# Mutating a minibinder against a HIT domain protein

A tryptophan on a loop marks the binding site on this HIT domain-containing protein from Actinomycetes. The starting design, an 86-residue minibinder, lays its first helix across the site and reaches that ring. All structures and binding outcomes here are predictions, with no experimental measurements behind them.

Target sequence: MFNHEPDGYRCPFCRVLAGIDDEANTQRDIVLRTADAAALIAPRWWPNNHGHVLVVPTAHHENLYDLPDRYGHAVHDVVRRVAVAMRDSYGCDGVSTRQHNEPAGDQDVWHHHVHVFPRYVGDDLHGSTPYERFVPG

Starting binder: SSDLLLQLILMAAKFLQEGSDDENYVENPKPDDKDFDGITIKFKKIKDDDDGEVEIEATLKDENGNVVAVYRIKIKNGRAKVKRVR

Computed backbone of the complex, before any changes:
Amino acid sequence: MFNHEPDGYRCPFCRVLAGIDDEANTQRDIVLRTADAAALIAPRWWPNNHGHVLVVPTAHHENLYDLPDRYGHAVHDVVRRVAVAMRDSYGCDGVSTRQHNEPAGDQDVWHHHVHVFPRYVGDDLHGSTPYERFVPG
Amino acid sequence: SSDLLLQLILMAAKFLQEGSDDENYVENPKPDDKDFDGITIKFKKIKDDDDGEVEIEATLKDENGNVVAVYRIKIKNGRAKVKRVR
Repeated sequence: MFNHEPDGYRCPFCRVLAGIDDEANTQRDIVLRTADAAALIAPRWWPNNHGHVLVVPTAHHENLYDLPDRYGHAVHDVVRRVAVAMRDSYGCDGVSTRQHNEPAGDQDVWHHHVHVFPRYVGDDLHGSTPYERFVPG
Repeated sequence: SSDLLLQLILMAAKFLQEGSDDENYVENPKPDDKDFDGITIKFKKIKDDDDGEVEIEATLKDENGNVVAVYRIKIKNGRAKVKRVR
């Protein structure tokens, strides 16, 4: 519903979950995997929020609108587990989650994903610019 | 109750992405467990095969620098496994 992915879309999450590495996503980034959801260390970091995690359904669903309840519940369970583990391990002051739908909602990968950000007092997450963890060239 | 294994996997994966820092650590990694008060965790890459396997050592030390536990985190084929070795 309200899909924007092109024909023949090479989904980076489907690919990494199927064992196919690329520059941005590798098997090493997968930190938790259940039947219906997976969590990965993100390839793209905000300057003060390093190591944020992406939680995705293991099946390809482009956005929130048509996400089956089974996968929505699985994603939420993994988000909670990751958030607690992140609070206990990163020493962060809190956690934010973000989820984007369609280009106007800032979606840029056509597979549903929830960001889990470690948050710190004064970190200016919303005012900062993310960068890619890998170096091209 | 305890998700220490997930914490170790999460930190190990973050450590691998950072690629340069010798001292990645967490203090009090289980705040509801007194046995972890004052514990720091340091990570070291032990093995890195281009074709599929990474192994990371997590060394847990108390406030005095004594080693109290060592874990090995093996990542292969998108699966992480944790074994206590000390």

Along the binder's helix, L6, I9 and L10 cover a nonpolar patch formed by target V31, L32 and A85. Binder Q7 and M11 meet target S89, while binder Q17 and E18 reach the tryptophan, W45.

## Trial 1: M11L

With M11L, the binder is predicted to rank above the starting design. Methionine at this helix position rests against target S89, whereas leucine also reaches Y90. Its shorter, branched side chain may fit more snugly and lose less freedom on binding. The variant becomes the baseline, the best design so far, on which the next mutation is made.

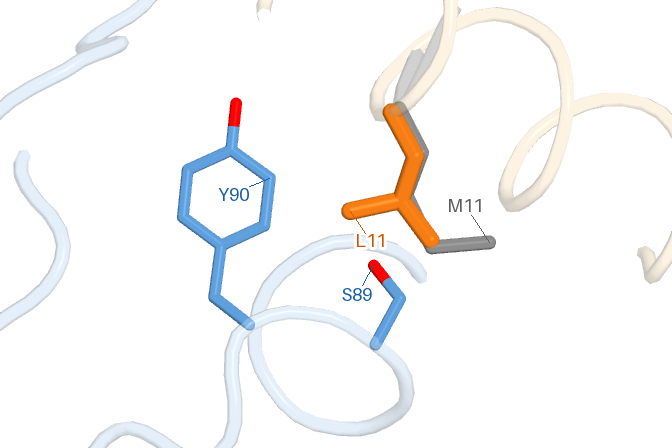
M11L beside target S89 and Y90, with the old side chain gray, the new one orange and target residues blue. These views use one predicted model apiece and draw its polar contacts as dashes; the text follows the consensus of the predictions, so the two can differ.

## Trial 2: L6F and L11F

The L6F and L11F pair is predicted to reduce affinity sharply. Binder L6 lies against target L32, R81 and A85, and binder L11 against S89 and Y90. With both phenylalanines, the complex cannot be modelled reliably. The rings may crowd the helix, but this trial cannot separate their effects. Both leucines stay.

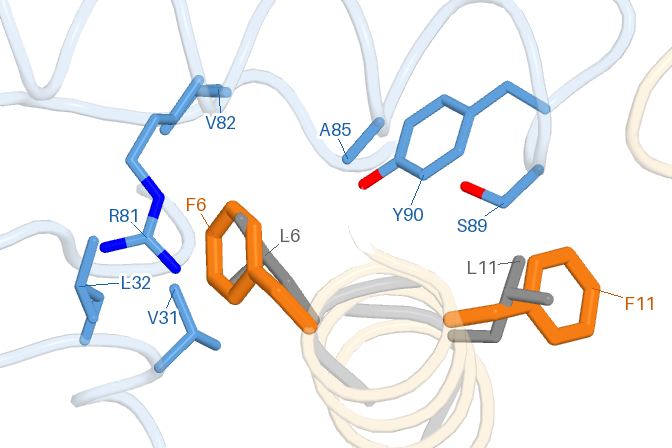
L6F and L11F with target L32, R81, A85, S89 and Y90.

## Trial 3: L11Y

For L11Y, predicted affinity falls far below the baseline. Leucine's fit against target S89 and Y90 gives way to an uncertain binding arrangement, perhaps because tyrosine's rigid ring needs more room. Leucine remains.

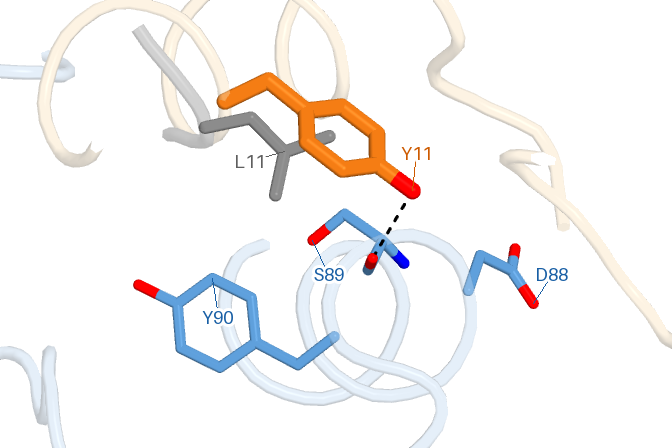
L11Y near target D88, S89 and Y90.

## Trial 4: Q7Y

With Q7Y, the binder is expected to rank far below the baseline. Glutamine sits a helical turn before binder L11, touching target A85 and S89. The tyrosine variant has no dependable placement, so contacts cannot explain the loss. It is set aside.

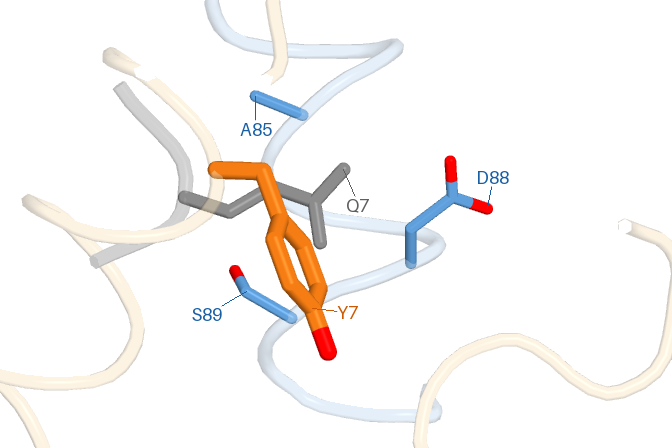
Q7Y near target A85, D88 and S89.

## Trial 5: Q7F

Q7F is a strongly affinity-reducing change in the prediction. Phenylalanine replaces the same glutamine beside target A85 and S89, and again the binder's placement is uncertain. Since phenylalanine lacks tyrosine's hydroxyl, the ring itself seems poorly tolerated in this baseline. Glutamine stays.

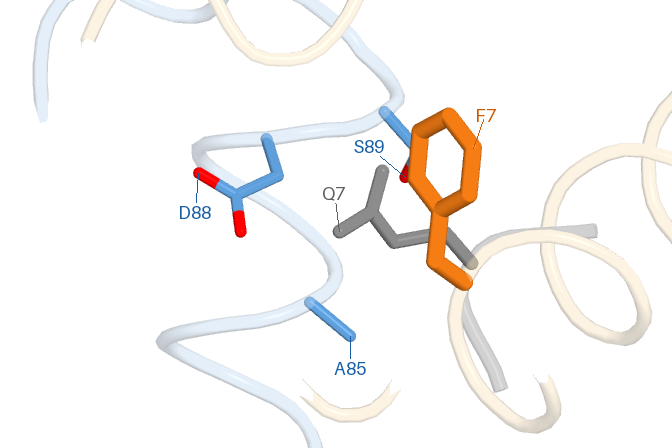
Q7F near target A85, D88 and S89.

## Trial 6: Q17R

For Q17R, predicted affinity improves over the baseline. Glutamine, late in the helix, hydrogen-bonds to target D29, R133 and the I41 backbone. Arginine forms a salt bridge with D29, bonds to the A24 and R133 backbones, and adds P43 to the packing against I41 and W45. Binder E18 also gains a backbone hydrogen bond with target R133.

Arginine plausibly suits this site because its long stem can lie against nonpolar groups while its positive tip meets a carboxylate and backbone oxygens. Q17R is carried forward.

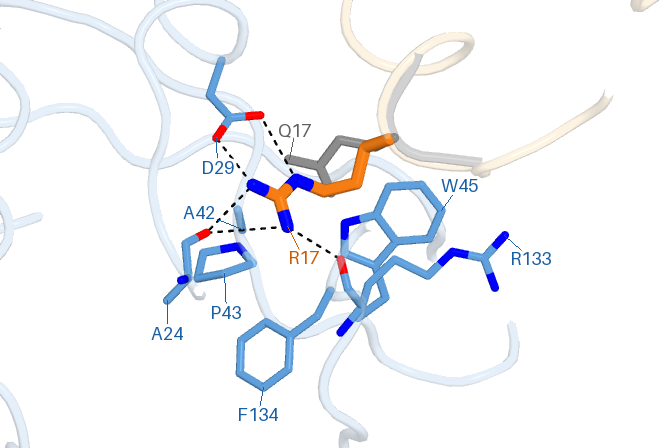
Q17R among target A24, D29, P43, W45 and R133.

## Trial 7: L10M

With L10M, the binder is predicted to rank alongside the baseline. In mid-helix, leucine contacts target V31, A85 and M86, and methionine extends this to V82 and Y90. The cost of ordering a more flexible chain may cancel the added packing. The baseline is unchanged.

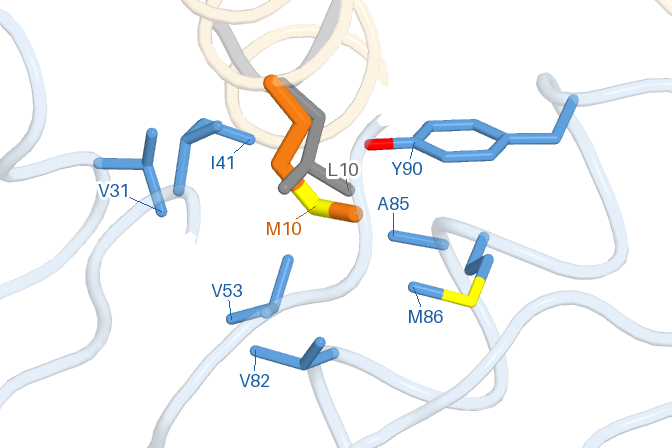
L10M among target V31, V82, A85, M86 and Y90.

## Trial 8: Q7S

Q7S is computed to be affinity-neutral. Serine trades glutamine's packing against target A85 and S89 for a hydrogen bond to the A85 backbone, while binder S2 loses its contacts with target V84 and D88. Gains and losses appear to balance, and serine is not adopted.

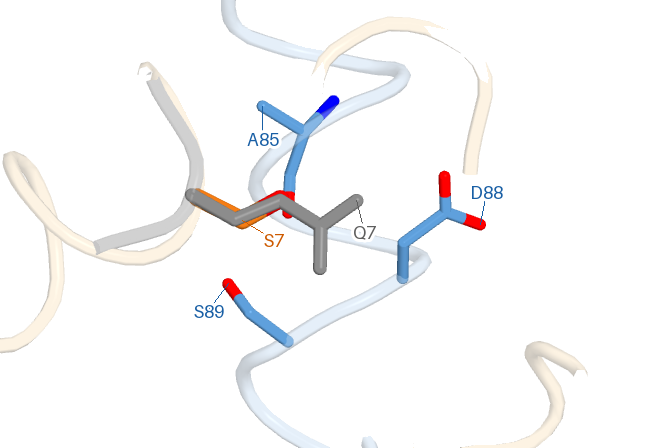
Q7S beside target A85, D88 and S89.

## Trial 9: R17Y

For R17Y, predicted affinity diminishes. Tyrosine hydrogen-bonds to target D29 and still touches W45 and R133, but gives up arginine's salt bridge and backbone bonds. Binder E18 also loses its bond to target R133. A neutral ring seems a poor substitute for the charged tip, so arginine stays.

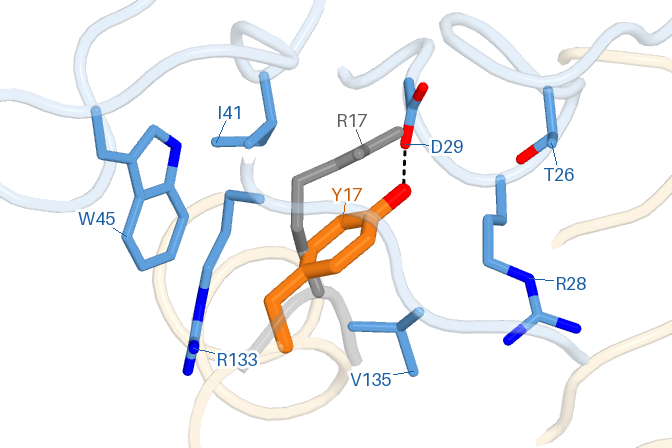
R17Y among target D29, W45 and R133.

## Trial 10: L11Y

With L11Y, now tested alongside R17, the binder is predicted to rank far below the baseline. Tyrosine contacts target S89 and Y90, as leucine does. Elsewhere, binder Q7 gains contact with target D88, and binder R79 approaches the like-charged target R33. The ring may shift the binder unfavorably, though the local contacts do not explain the loss. Leucine is kept.

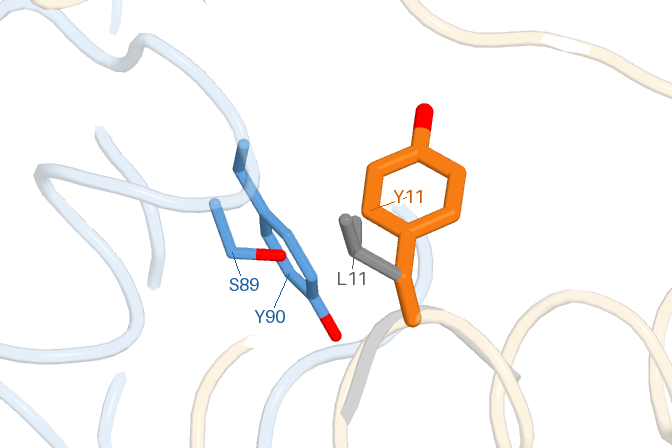
L11Y against target S89 and Y90.

## Trial 11: G78K

G78K is predicted to reduce affinity greatly. This binder loop glycine only grazes target Q27 and I30. Lysine reaches target L17, A18, G19 and R33, while binder D3 loses its salt bridge with target R81. Added bulk and a positive charge near R33 may displace the binder despite the new contacts. Glycine remains.

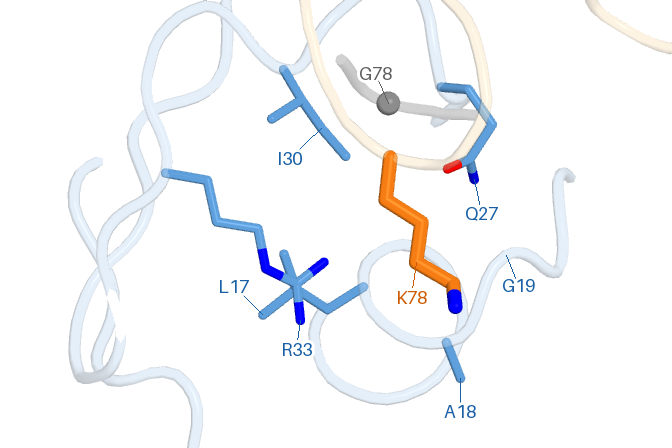
G78K near target L17, A18, G19, Q27, I30 and R33.

## Trial 12: G19E

For G19E, predicted affinity is retained. Just past the binder's helix, glycine brushes target R133, and glutamate makes only glancing contact with R133 and P136. Binder K14 gains contact with target W45. The new charge forms no salt bridge, which may explain the lack of benefit, and the baseline stands.

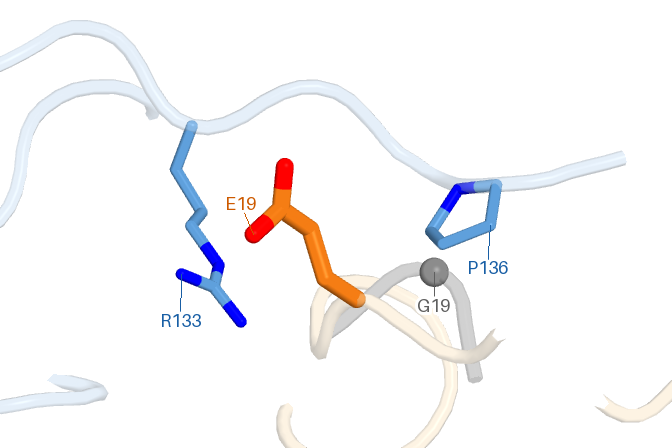
G19E near target R133 and P136.

## Trial 13: L11F

With L11F alone, the binder is expected to rank far below the baseline. Phenylalanine only skims target S89 and Y90, where leucine nestles. Binder S2 loses contact with target V84, and binder R17 loses a backbone hydrogen bond with target R133. Together with L11Y, this suggests that rings here disturb the seating of the helix. Leucine stays.

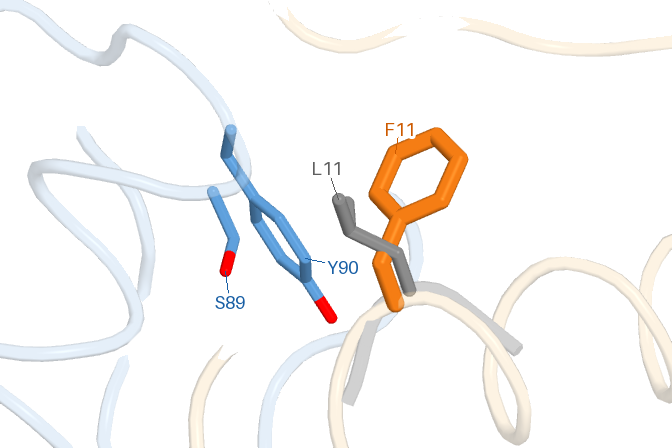
L11F beside target S89 and Y90.

## Trial 14: N28H

N28H is an affinity-neutral change in the model. The binder's loop asparagine has no lasting target contact, whereas histidine touches target S89 and hydrogen-bonds to its backbone. That bond may merely replace one with water. The mutation is not kept.

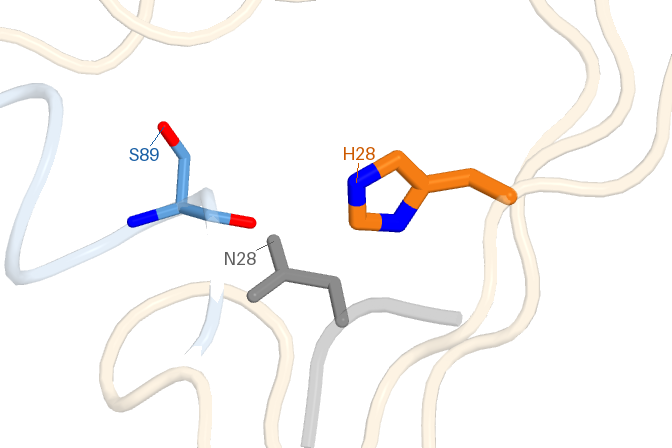
N28H near target S89, with the old binder overlaid on the new pose.

## Trial 15: L10N

For L10N, predicted affinity drops steeply. Leucine lies against target V31, A85 and M86, and the asparagine variant cannot be placed with confidence. A polar amide probably sheds water here without finding hydrogen-bond partners. The baseline holds.

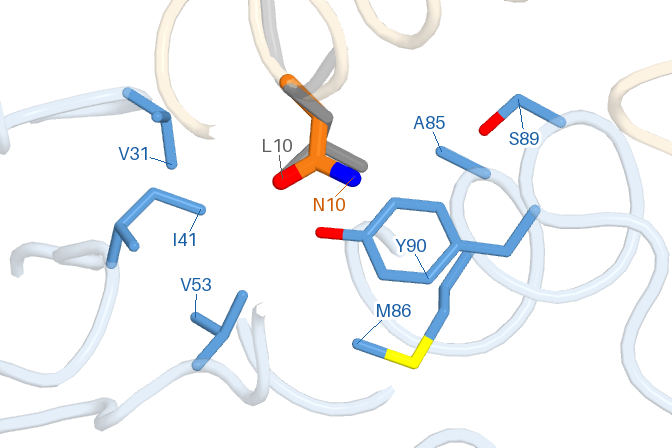
L10N near target V31, A85 and M86, with the variant overlaid on the earlier design's pose.

## Trial 16: E27D

With E27D, the binder is predicted to rank level with the baseline. Neither acid makes steady contact with the target from this position in the binder's first strand, so shortening the chain presumably matters little. Glutamate is retained.

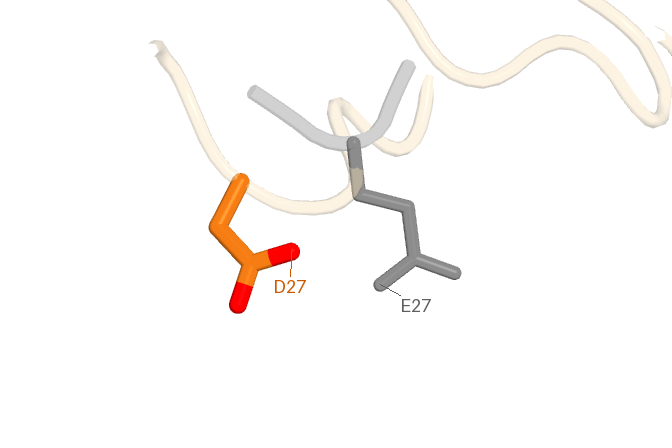
E27D with the old binder overlaid on the new pose and no target residue close enough to draw.

## Trial 17: L10I and A80S

Together, L10I and A80S are predicted to enhance affinity. Isoleucine keeps leucine's contact with target V31 but exchanges A85 and M86 for Y90. In the binder's fifth strand, serine lightly touches target I30, where alanine has no steady contact. Binder Q7 and K14 gain contacts with target D88 and W45, respectively.

Isoleucine's different branching may reseat the helix, but neither mutation can be credited alone. Both enter the baseline.

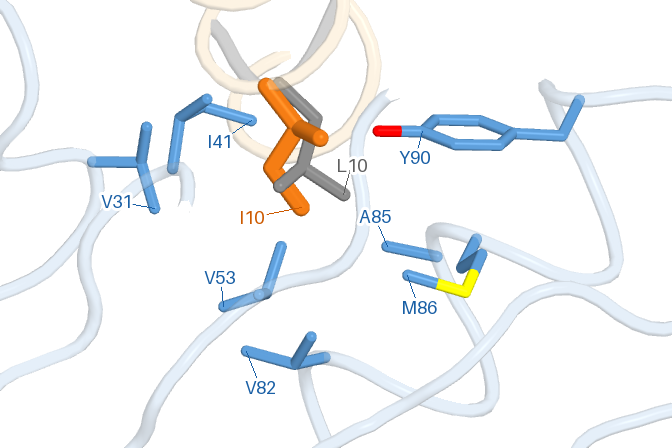
L10I among target V31, A85, M86 and Y90.

## Trial 18: R17Q

For the reversion R17Q, predicted affinity diminishes. Glutamine hydrogen-bonds to target D29, W45 and R133 and to the I41 and A42 backbones. It nevertheless lacks arginine's D29 salt bridge, A24 backbone bond and P43 contact. As with R17Y, the result suggests that charge and reach matter here. Arginine remains.

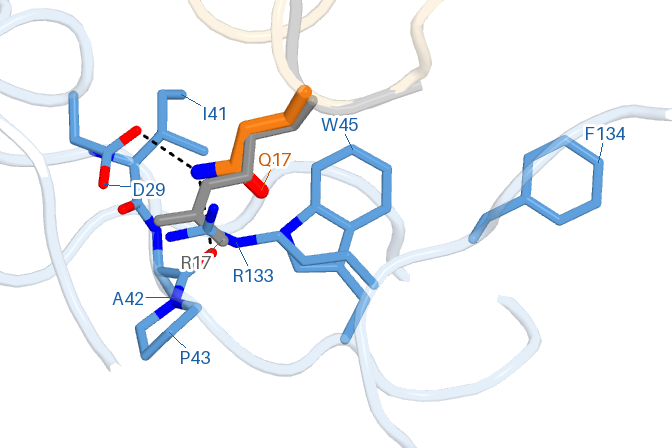
R17Q among target D29, I41, A42, P43, W45 and R133.

## Trial 19: Q7Y

With Q7Y, the binder is now predicted to rank above the baseline. Glutamine contacts target A85, D88 and S89. Tyrosine leaves A85, keeps the others and adds a backbone hydrogen bond with S89. Binder I10 gains target A85 and S89, and binder D3 settles against target R81, although binder R17 loses target I41.

The same mutation fares far worse in trial 4, before Q17R, L10I and A80S. Those changes may seat the helix so that the ring fits, but the trials do not isolate which matters. Q7Y is kept.

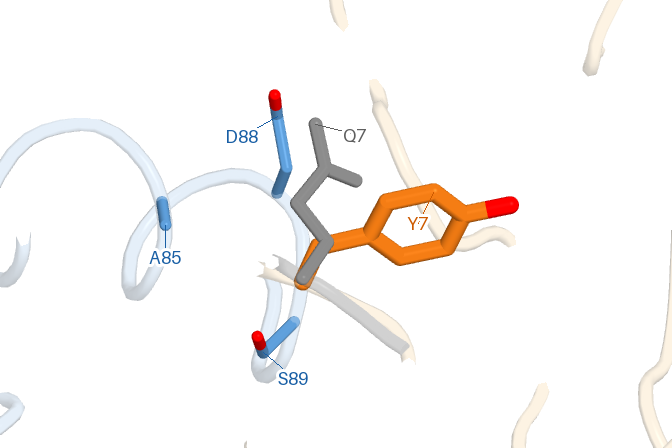
Q7Y beside target A85, D88 and S89.

## The design with Q7Y, L10I, M11L, Q17R and A80S

The best design carries these five mutations. It is predicted to bind far better than the starting design, and its interface is modelled with confidence.

Final binder: SSDLLLYLIILAAKFLREGSDDENYVENPKPDDKDFDGITIKFKKIKDDDDGEVEIEATLKDENGNVVAVYRIKIKNGRSKVKRVR

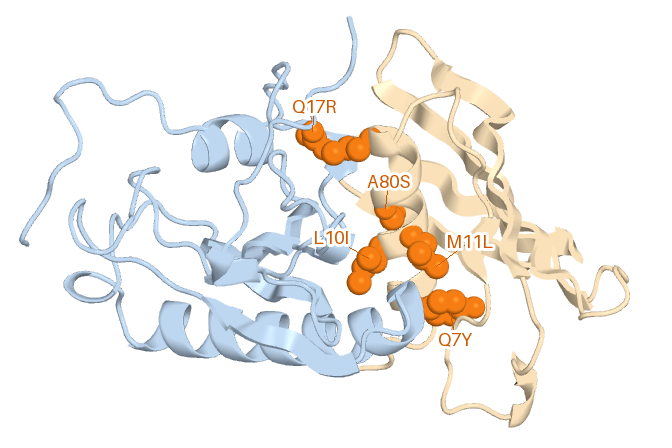
The whole final complex, with the target pale blue, the binder pale orange and side chains that differ from the start as orange spheres.

## What this target wants from a binder

The predictions favor a helix with aliphatic side chains in its middle and a positive charge near its end. Binder position 10 needs a nonpolar residue against target V31 and A85, with isoleucine favored when paired with A80S. Position 11 prefers leucine against target S89 and Y90. Position 17 prefers arginine, which pairs with target D29 beside W45. Tyrosine at position 7, against target D88 and S89, helps only in the later background.

Around this core, the final model has salt bridges from binder D3, K30 and D48 to target R81, D88 and R28, respectively, though no mutation tests them directly.

The predictions disfavor aromatic rings at binder position 11, asparagine at 10, neutral replacements for arginine at 17, and lysine in place of the loop glycine at 78.